Student: The target is the Rieske (2Fe-2S) protein from Alphaproteobacteria.
Target sequence: MKELFVAAENEIADGGRKVVATGGVEIGVFRSDGNYYAWRNECPHQGGPVCQGVMTRKVEERLDGERKSSGIHYAADGHRNIVCPWHGYEFDMKTGRHVGHAATRLRGYQVKVRDGAVYVVLPA
Starting binder sequence: QRFEFDSRDAAYRYALRVLFRYEGSFRAREILAHFAEEDLREVVRRLRERGLFERYREPFRPFLPV

Backbone model:
Amino acid sequence: MKELFVAAENEIADGGRKVVATGGVEIGVFRSDGNYYAWRNECPHQGGPVCQGVMTRKVEERLDGERKSSGIHYAADGHRNIVCPWHGYEFDMKTGRHVGHAATRLRGYQVKVRDGAVYVVLPA
Amino acid sequence: QRFEFDSRDAAYRYALRVLFRYEGSFRAREILAHFAEEDLREVVRRLRERGLFERYREPFRPFLPV
């Protein structure tokens, strides 16, 4: 196992990301709701550059007492998803799973934060 | 090739996200083209139930008779 330096903590704002390249692959390191997540820049759908995608909040529907929609909005919590720019596949930032089909998921990496610096753990 | 969903509810919720995010854009239609026909029919049924179909009907026009 080896560690790849990505950035200083303050170089990745909440809602931000940095894409790093190593050994023929690209890895996107995201900061969301105070946590870091690392995903391979390869959408499981058709290989699209998912890590170049928009970070968005979960869309929620509110129902009234007659089960009619009374509003559609982005969730107020800090949780974010990432949307592949090719075909709109949307993945949970925390789990890497497609929001509509849990078996479809991104390949992830462990993130370590040490001495104010962010690293991705890679196989040796 | 076609999107697969864990349930009819998952298909509806995903479609709703697409419709909301891309309202007023051909992008919604492009993404919906990847849905299986049965999933699109369920989404339309649910949108009607929720009172949302008139708001979001345009992206469905080429896929379903309405």
């Amino acid at each position: 196992m080896k560690e790849l330096f990505v950035a200083a903590e303050n170089e990745i704002a909440d809602g931000g990301r940095k894409v790093v390249a190593t050994g023929g692959v690209e890895i996107g390191v995201f900061r969301s709701d105070g946590n870091y997540y690392a995903w391979r820049n390869e959408c499981p759908h058709q290989g699209g550059p998912v890590c170049q995608g928009v970070m968005t909040r979960k869309v929620e529907e509110r129902l009234d007492g007659e089960r009619k929609s009374s509003g559609i909005h982005y969730a107020a919590d800090g949780h974010r998803n990432i949307v592949c720019p090719w075909h709109g596949y949307e993945f949970d930032m925390k789990t890497g799973r497609h929001v509509g089909h849990a078996a479809t998921r991104l390949r992830g990496y462990q993130v370590k934060v040490r001495d104010g610096a962010v690293y991705v753990v890679l196989p040796a | 090739q076609r999107f697969e969903f864990d349930s009819r509810d998952a298909a509806y919720r995903y479609a709703l996200r697409v419709l909301f995010r891309y309202e007023g854009s051909f992008r919604a239609r492009e993404i919906l083209a990847h849905f299986a026909e049965e999933d699109l029919r369920e989404v339309v049924r649910r949108l009607r139930e929720r009172g949302l179909f008139e708001r979001y009907r345009e992206p469905f026009r080429p896929f379903l008779p309405v």

Tutor: Every structure and outcome we discuss comes from a structure prediction model; none has been measured in an assay.

Student: The first candidate makes two changes to the binder, His34Ser in the second helix and Tyr56Phe in the fourth. What happens?

Tutor: In the starting design, His34 rests against the target's His87 and Tyr56 against the target's Ile72. The pair is predicted to be beneficial, so both changes are carried forward. Ser34 makes no lasting contact, while Phe56 still covers Ile72. Phe keeps the aromatic ring without the polar hydroxyl, which probably suits a greasy neighbour, but the two changes came together and can't be credited separately.

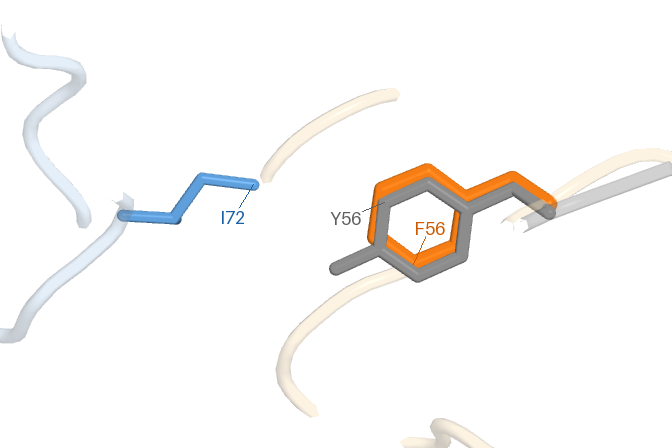
Close-up of Tyr56Phe beside the target's Ile72, with the old side chain in gray, the new one in orange and the target in blue. Only one of the repeated predictions is pictured each time, with dashes for its possible hydrogen bonds; the discussion ignores those that don't recur across predictions.

Student: Next come Glu49Asp, in the third helix, and Leu52Asp, in the fourth. How does that candidate do?

Tutor: Glu49's backbone hydrogen-bonds to the target's Lys68, and Leu52 sits on the target's Ser69 and Ile72. With both changed, the candidate is far inferior by the score, and the running best stays. The model finds no placement it trusts, so there are no new contacts to read. A plausible cause is the charged Asp52 replacing a greasy side chain beside Ile72, though the pair doesn't isolate it.

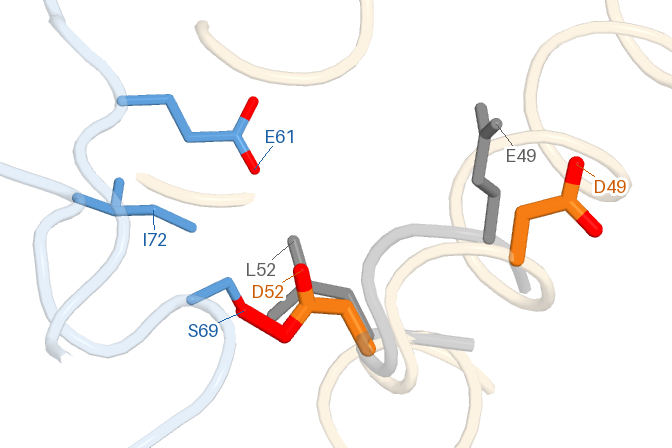
Close-up of Leu52Asp and Glu49Asp, with the target's Glu61, Ser69 and Ile72.

Student: What about Arg27Glu in the second helix together with Arg50Leu in the third?

Tutor: Arg27 hydrogen-bonds to the backbone of the target's Pro85 and Trp86. Arg50 forms a salt bridge with the target's Glu61, lies on Leu63 and shares a backbone-to-backbone hydrogen bond with Ser69, despite having the target's like-charged Arg67 close by. This candidate is predicted to bind much more weakly and is dropped. Again the model gives no reliable pose. Leu50 cannot pair with Glu61's charge, which may be part of the loss, but Arg27 changed too.

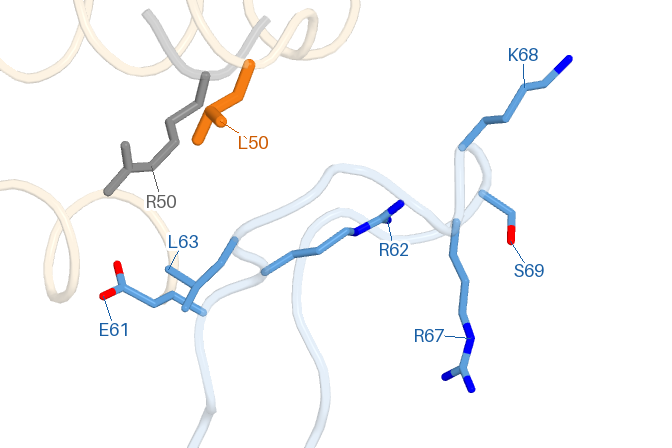
Close-up of Arg50Leu, with the target's Glu61, Leu63, Arg67 and Ser69 among the residues drawn.

Student: Suppose only Arg27 changes, this time as Arg27Ser?

Tutor: The same hydrogen bonds to the backbone of the target's Pro85 and Trp86 are at stake. The change is predicted to be deleterious, plainly but not drastically, and Arg27 stays. Ser27 has no lasting contact with the target. The short side chain probably can't replace what the long Arg was doing, and here no second change clouds the reading.

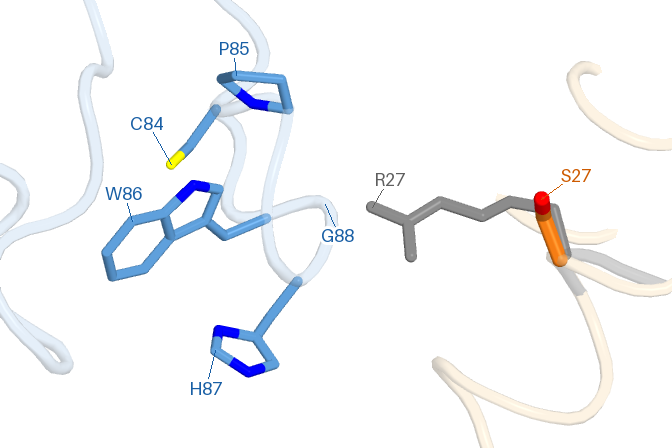
Close-up of Arg27Ser, with the target's Pro85, Trp86 and His87 among the residues drawn.

Student: Then Phe3Met, in the opening loop, with Ala28Pro in the second helix?

Tutor: Phe3 lies against the target's Tyr89; Ala28 touches nothing on the target. Together they are predicted to be neutral, and neither is kept. Met3 still covers Tyr89 and Pro28 remains out of contact. One greasy side chain seems able to stand in for another at position 3.

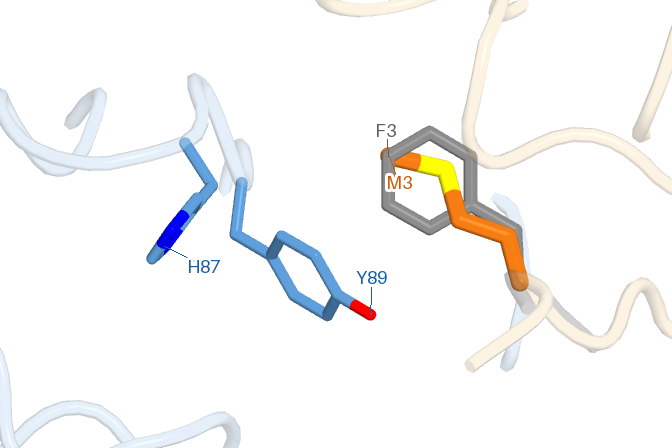
Close-up of Phe3Met, with the target's His87 and Tyr89.

Student: Leu16Tyr is a single change in the first helix. Does the target accept it?

Tutor: Leu16 packs against the target's Glu61. With Tyr there, the candidate is predicted to bind far more weakly, so Leu16 remains. The model no longer offers a dependable pose. Tyr is larger and more polar than Leu, and its bulk may not fit, but without a trusted structure that is only a guess.

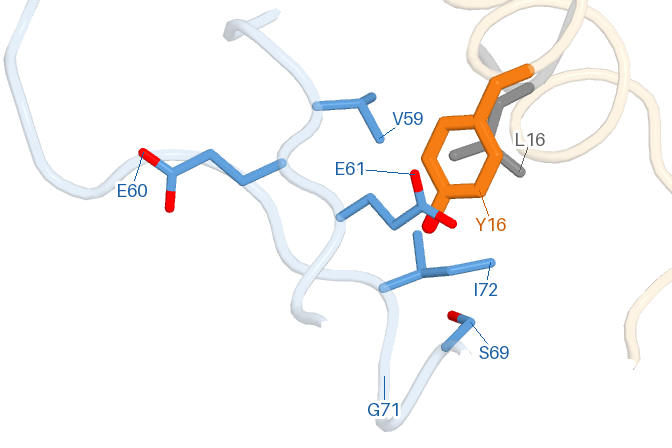
Close-up of Leu16Tyr, with the target's Val59, Glu61 and Ile72 among the residues drawn.

Student: The next candidate combines Asp6Arg in the opening loop with Ala10Glu in the first helix. What is the verdict?

Tutor: Asp6 shares a backbone-to-backbone hydrogen bond with the target's Gly100, lies on His101 and hydrogen-bonds to the backbone of Ala102. Ala10 sits on Gly100. Neither superior nor inferior by the score, the candidate is set aside. Both new residues lose their lasting contacts, and Tyr14 loses its hydrogen bond to the backbone of the target's Gly88. Meanwhile Gln1 reaches the target's His101, and Phe3 trades Tyr89 for His98 and Gly100. Those gains may offset some of the losses, but the contacts don't really explain a tie.

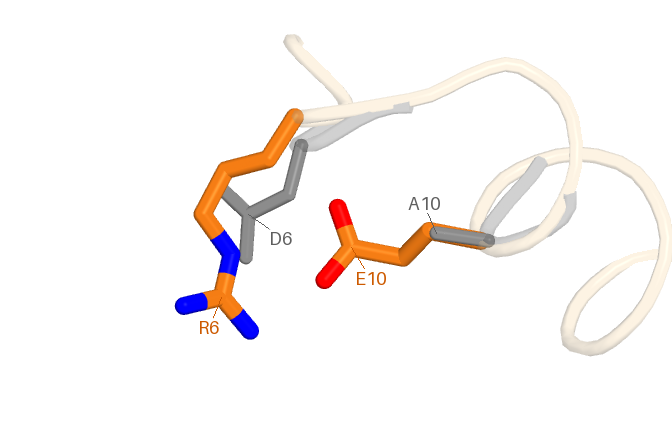
Close-up of Asp6Arg and Ala10Glu, with the old binder laid onto the new pose and no target residue near enough to be drawn.

Student: Now Arg17Gly, alone, in the first helix?

Tutor: Arg17 forms a salt bridge with the target's Glu90 and packs on Lys58, Val59 and Val99. Even so, its replacement is superior by the score, and Gly17 joins the running best. Gly17 only grazes Val59. The contacts lost don't explain the gain. Arg21 also pairs with Glu90, so Arg17's charge may have been partly redundant.

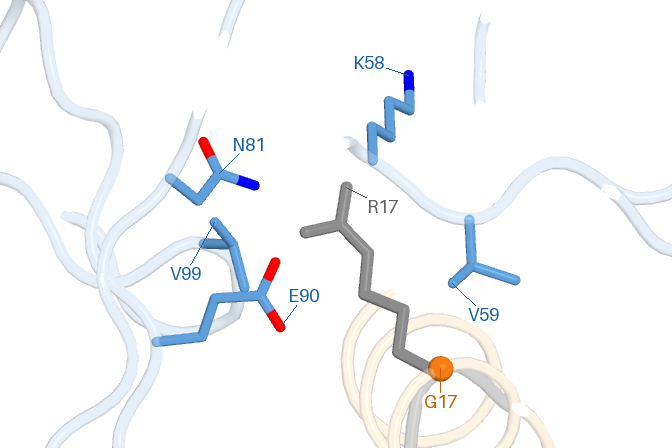
Close-up of Arg17Gly, with the target's Lys58, Val59, Glu90 and Val99 among the residues drawn.

Student: Phe5Trp enlarges an aromatic side chain in the opening loop. Does that help?

Tutor: Phe5 rests on the target's Gly100. The larger ring is predicted to bind more weakly, so Phe5 stays. Trp5 still covers Gly100, but elsewhere Arg50 stops packing on the target's Glu61, while Glu49 gains a salt bridge with Arg67. The extra size may disturb the fit, since the local contact itself survives.

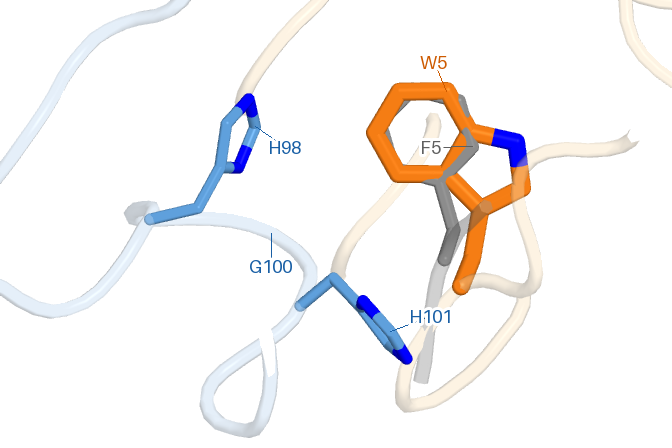
Close-up of Phe5Trp, with the target's His98, Gly100 and His101.

Student: Another pair: Tyr22Thr in the first helix and Leu52Phe in the fourth?

Tutor: Tyr22 only brushes the target's Val83, whereas Leu52 covers Ser69 and Ile72. The candidate is predicted to be strongly deleterious and goes no further. Phe52 keeps both of Leu52's contacts, yet Phe20 loses the target's Val59 and His73, and Glu4 loses His101. Phe3 picks up His98 and His101, and Arg21 picks up Val83. Phe52's greater size may shift the binder, but Tyr22Thr could equally be involved.

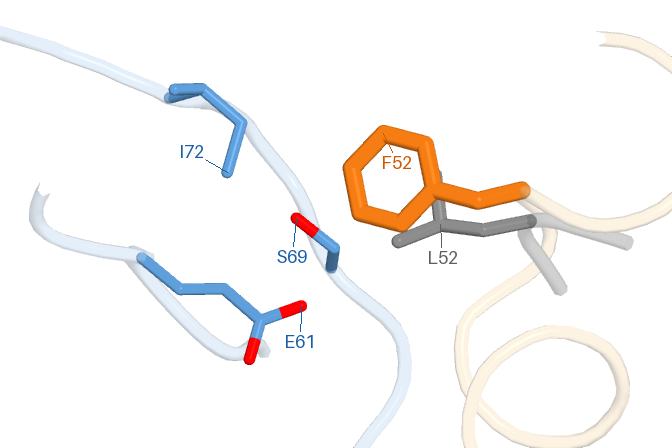
Close-up of Leu52Phe, with the target's Glu61, Ser69 and Ile72.

Student: What if Tyr12Asp and Arg21Gln are made together in the first helix?

Tutor: Tyr12 packs on and hydrogen-bonds to the target's Glu61. Arg21 packs on and hydrogen-bonds to Thr56, and forms a salt bridge with Glu90. By the score, the double change is far inferior, and it is rejected. No trustworthy pose emerges. Charge offers a likely reason: Asp12 would put a negative group near Glu61, and Gln21 cannot form a salt bridge with Glu90. Their shares can't be separated.

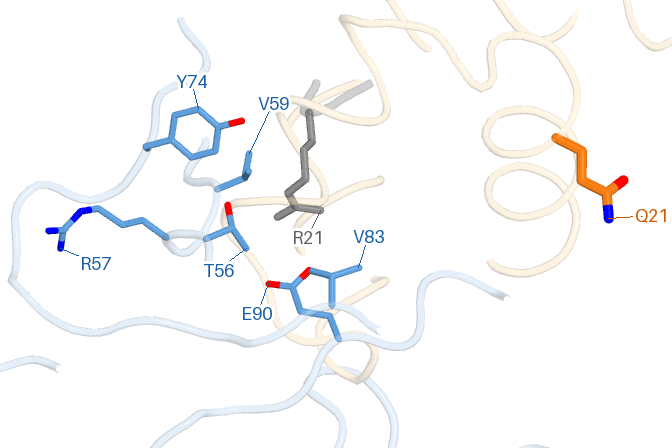
Close-up of Arg21Gln, laid onto the earlier design's pose, with the target's Thr56, Val59 and Glu90 among the residues drawn.

Student: Glu4Arg reverses a charge in the opening loop. Where does that lead?

Tutor: Glu4 packs on the target's His101. The reversal is predicted to be beneficial, and Arg4 is carried forward. Arg4 itself hardly meets His101, but Phe3 now reaches His98 and His101, and Arg50 gains a hydrogen bond to the backbone of Arg67. The benefit may therefore come through these neighbours.

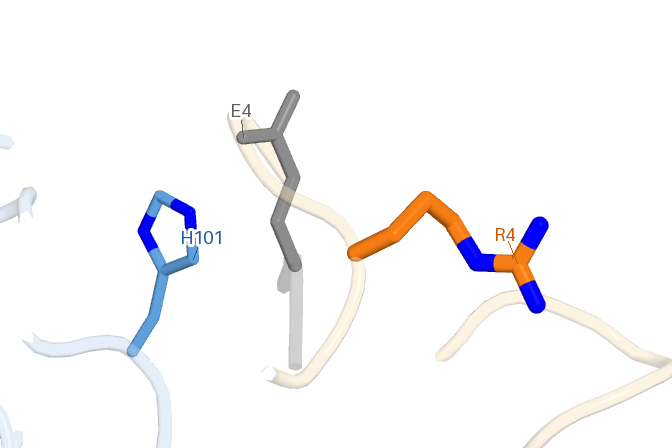
Close-up of Glu4Arg, with the target's His101.

Student: From there, Arg4Ile is tried with Leu52Pro. Any improvement?

Tutor: Arg4 grazes the target's His101, and Leu52 lies on Ser69 and Ile72. The result is predicted to be neutral, so Arg4 and Leu52 both stay. Ile4 packs on His101, but Pro52 keeps only Ser69. Phe3 loses His98 and His101, and Arg50 loses its bond to Arg67's backbone. On contacts alone one might expect a decline, so the tie remains unexplained.

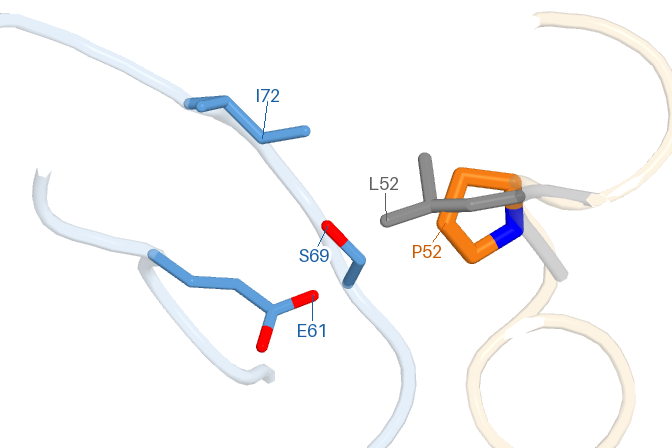
Close-up of Leu52Pro, with the target's Glu61, Ser69 and Ile72.

Student: Position 21 returns with Arg21Val, alongside Arg48His in the third helix. How does it fare?

Tutor: Arg21 still holds the target's Thr56 and Glu90, while Arg48 barely meets Lys68. This candidate is predicted to bind much more weakly, and the running best is unchanged. Val21 merely skims Val59 and Tyr74, and His48 has no lasting contact. Losing Arg21's charge and polar contacts is the likelier cause, though Arg48His isn't excluded.

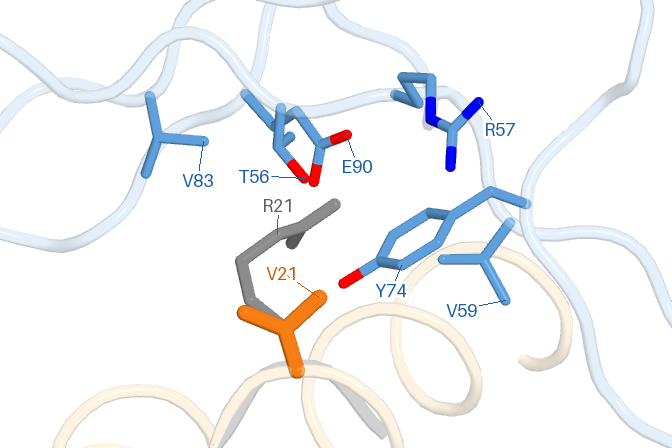
Close-up of Arg21Val, with the target's Thr56, Val59, Tyr74 and Glu90 among the residues drawn.

Student: And Phe3Ile with Asp6Arg, both in the opening loop?

Tutor: Phe3 now covers the target's Tyr89, His98 and His101. Asp6 still bonds to Gly100 and Ala102 and lies on His101. The pair is predicted to be highly deleterious and is discarded. Ile3 keeps only Tyr89; Arg6 keeps only the backbone bond to Gly100. Arg50 also loses its bond to Arg67's backbone. The smaller Ile probably covers less surface, but the blame is shared with Asp6Arg.

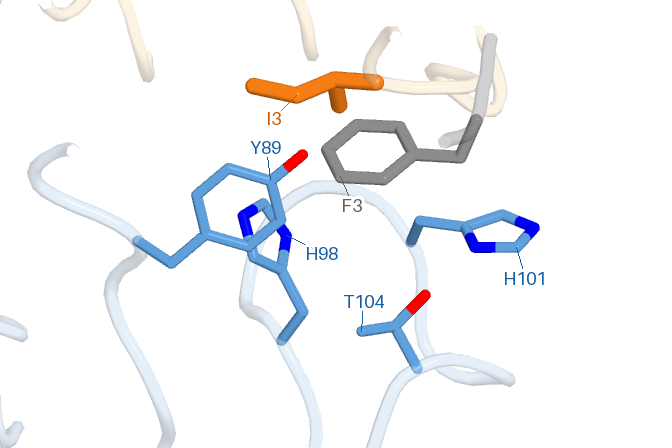
Close-up of Phe3Ile, with the target's Tyr89, His98 and His101 among the residues drawn.

Student: Could two prolines work there, as Arg2Pro and Phe3Pro?

Tutor: Arg2 packs on the target's His45, and Phe3 on Tyr89, His98 and His101. The candidate scores about level with the running best, which therefore keeps Arg2 and Phe3. Pro3 holds Tyr89 alone, and Pro2 just grazes it, while Arg4 now packs on His101. That gain may compensate in part for the lost contacts.

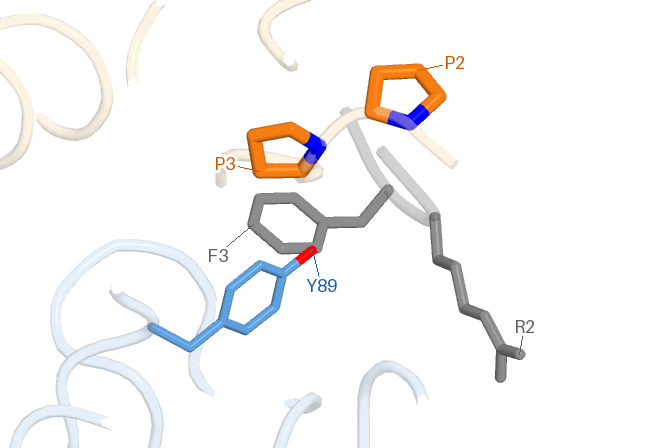
Close-up of Phe3Pro and Arg2Pro, with the old binder laid onto the new pose and the target's Tyr89.

Student: Consider Phe5Arg with Arg21Lys, which keeps a positive charge at position 21.

Tutor: Phe5 sits on the target's Gly100; Arg21 holds Thr56 and Glu90. By the score this candidate is much inferior, and neither change is kept. Lys21 retains the salt bridge with Glu90 and packs on Thr56, Val59 and Tyr74, but loses the hydrogen bond to Thr56. Arg5 scarcely meets Gly100. Swapping a greasy ring for a charged chain at position 5 may hurt, yet the pair leaves the cause open.

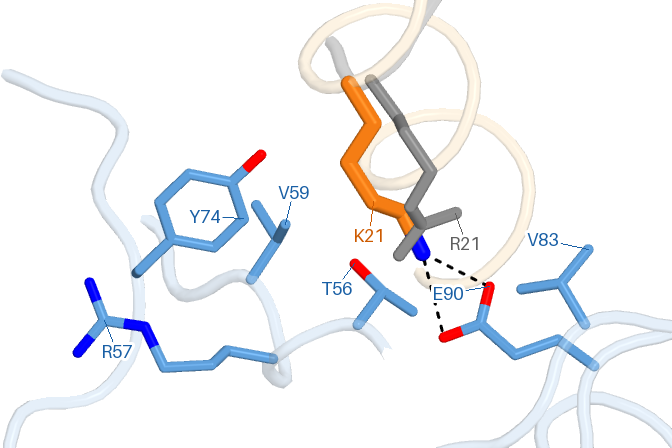
Close-up of Arg21Lys, with the target's Thr56, Val59, Tyr74 and Glu90 among the residues drawn.

Student: Gly17Trp and Leu52Tyr both add bulk. Is more contact better?

Tutor: Gly17 only grazes the target's Val59, and Leu52 covers Ser69 and Ile72. The candidate is predicted to bind far more weakly, and both old residues remain. Yet Trp17 packs on Lys58, Val59, Glu90 and Val99 and bonds to Val59's backbone, while Tyr52 adds hydrogen bonds to Glu61 and Ser69. Arg55 gains contacts with Asp64, Lys68 and Ser69 too. Tyr14, Arg21 and Ile31 each lose packing, on Glu90, Thr56 and Gly88. Added contacts clearly don't explain this result; crowding is one possibility.

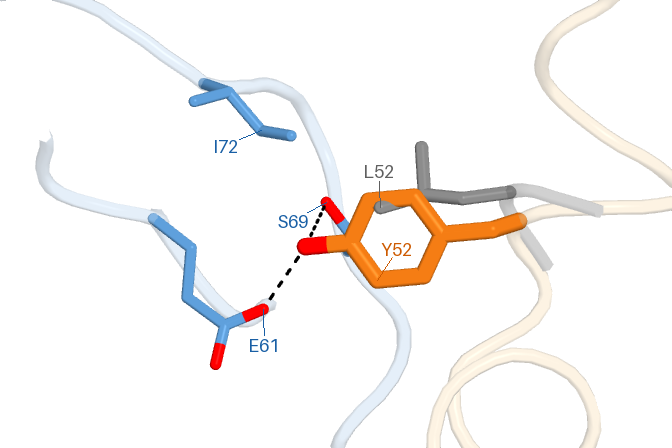
Close-up of Leu52Tyr, with the target's Glu61, Ser69 and Ile72.

Student: Finally, Phe3Met comes back, now with Pro62Gln in the fourth helix. What is predicted?

Tutor: Phe3 covers the target's Tyr89, His98 and His101; Pro62 touches nothing there. This time the pair is superior by the score, and both changes are adopted. Met3 keeps Tyr89 and His98. Nearby, Gln1 packs on His45 and Arg4 on His101, while Arg21 gains a hydrogen bond to Arg57's backbone. Met's flexible, greasy chain may let the loop settle better, but Pro62Gln can't be ruled out as a contributor.

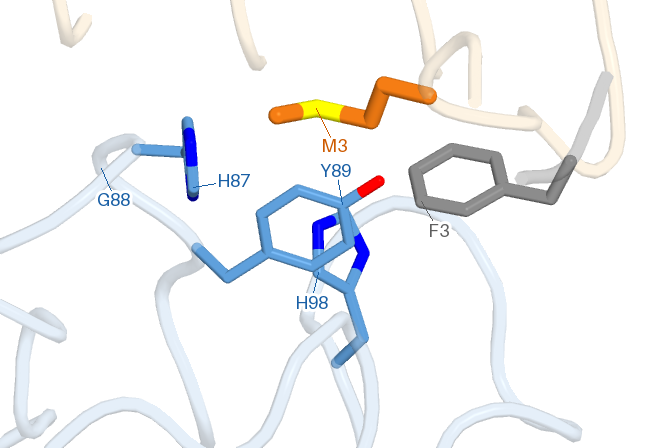
Close-up of Phe3Met, with the old binder laid onto the new pose and the target's Tyr89 and His98 among the residues drawn.

Student: So which design is best overall?

Tutor: This last one. It carries Phe3Met, Glu4Arg, Arg17Gly, His34Ser, Tyr56Phe and Pro62Gln, and is predicted to bind far more tightly than the start.
Final binder sequence: QRMRFDSRDAAYRYALGVLFRYEGSFRAREILASFAEEDLREVVRRLRERGLFERFREPFRQFLPV

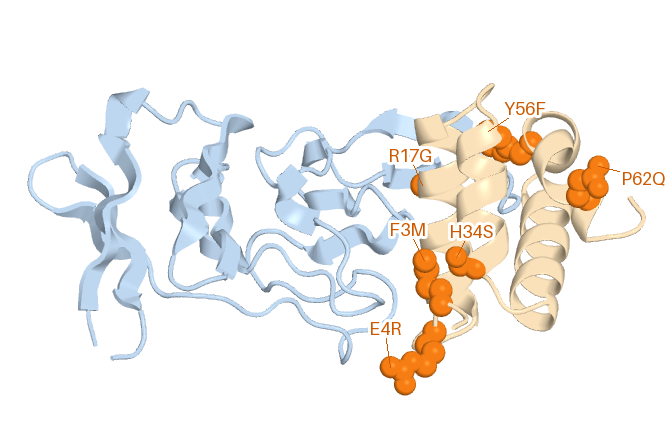
The whole final complex, with the target in pale blue, the binder in pale orange and the side chains that differ from the start as orange spheres.

Student: What, then, does this target want from a binder?

Tutor: The predictions favor a long, positively charged Arg at binder position 27, reaching the backbone of the target's Pro85 and Trp86; losing it alone costs binding. They also favor Arg21, which serves the target's Thr56 and Glu90: every replacement tried there did far worse, though always beside another change. Arg50, facing the target's Glu61, looks useful on similarly shared evidence.

Greasy side chains matter as well. Leu16 should stay rather than become Tyr, and Phe5 suits the target's Gly100 better than Trp. Phe56 lies well on the target's Ile72. At position 52, Leu is the safest choice: Asp, Phe and Tyr all came with large losses and Pro with a tie, but never alone. Position 3 is more forgiving, with Met favored beside the target's Tyr89 and His98.

Position 4 favors Arg over Glu, and position 17 favors Gly over Arg. Avoid negative charge near the target's Glu61, avoid bulk added merely to gain contacts, and don't judge a change by its contact list alone.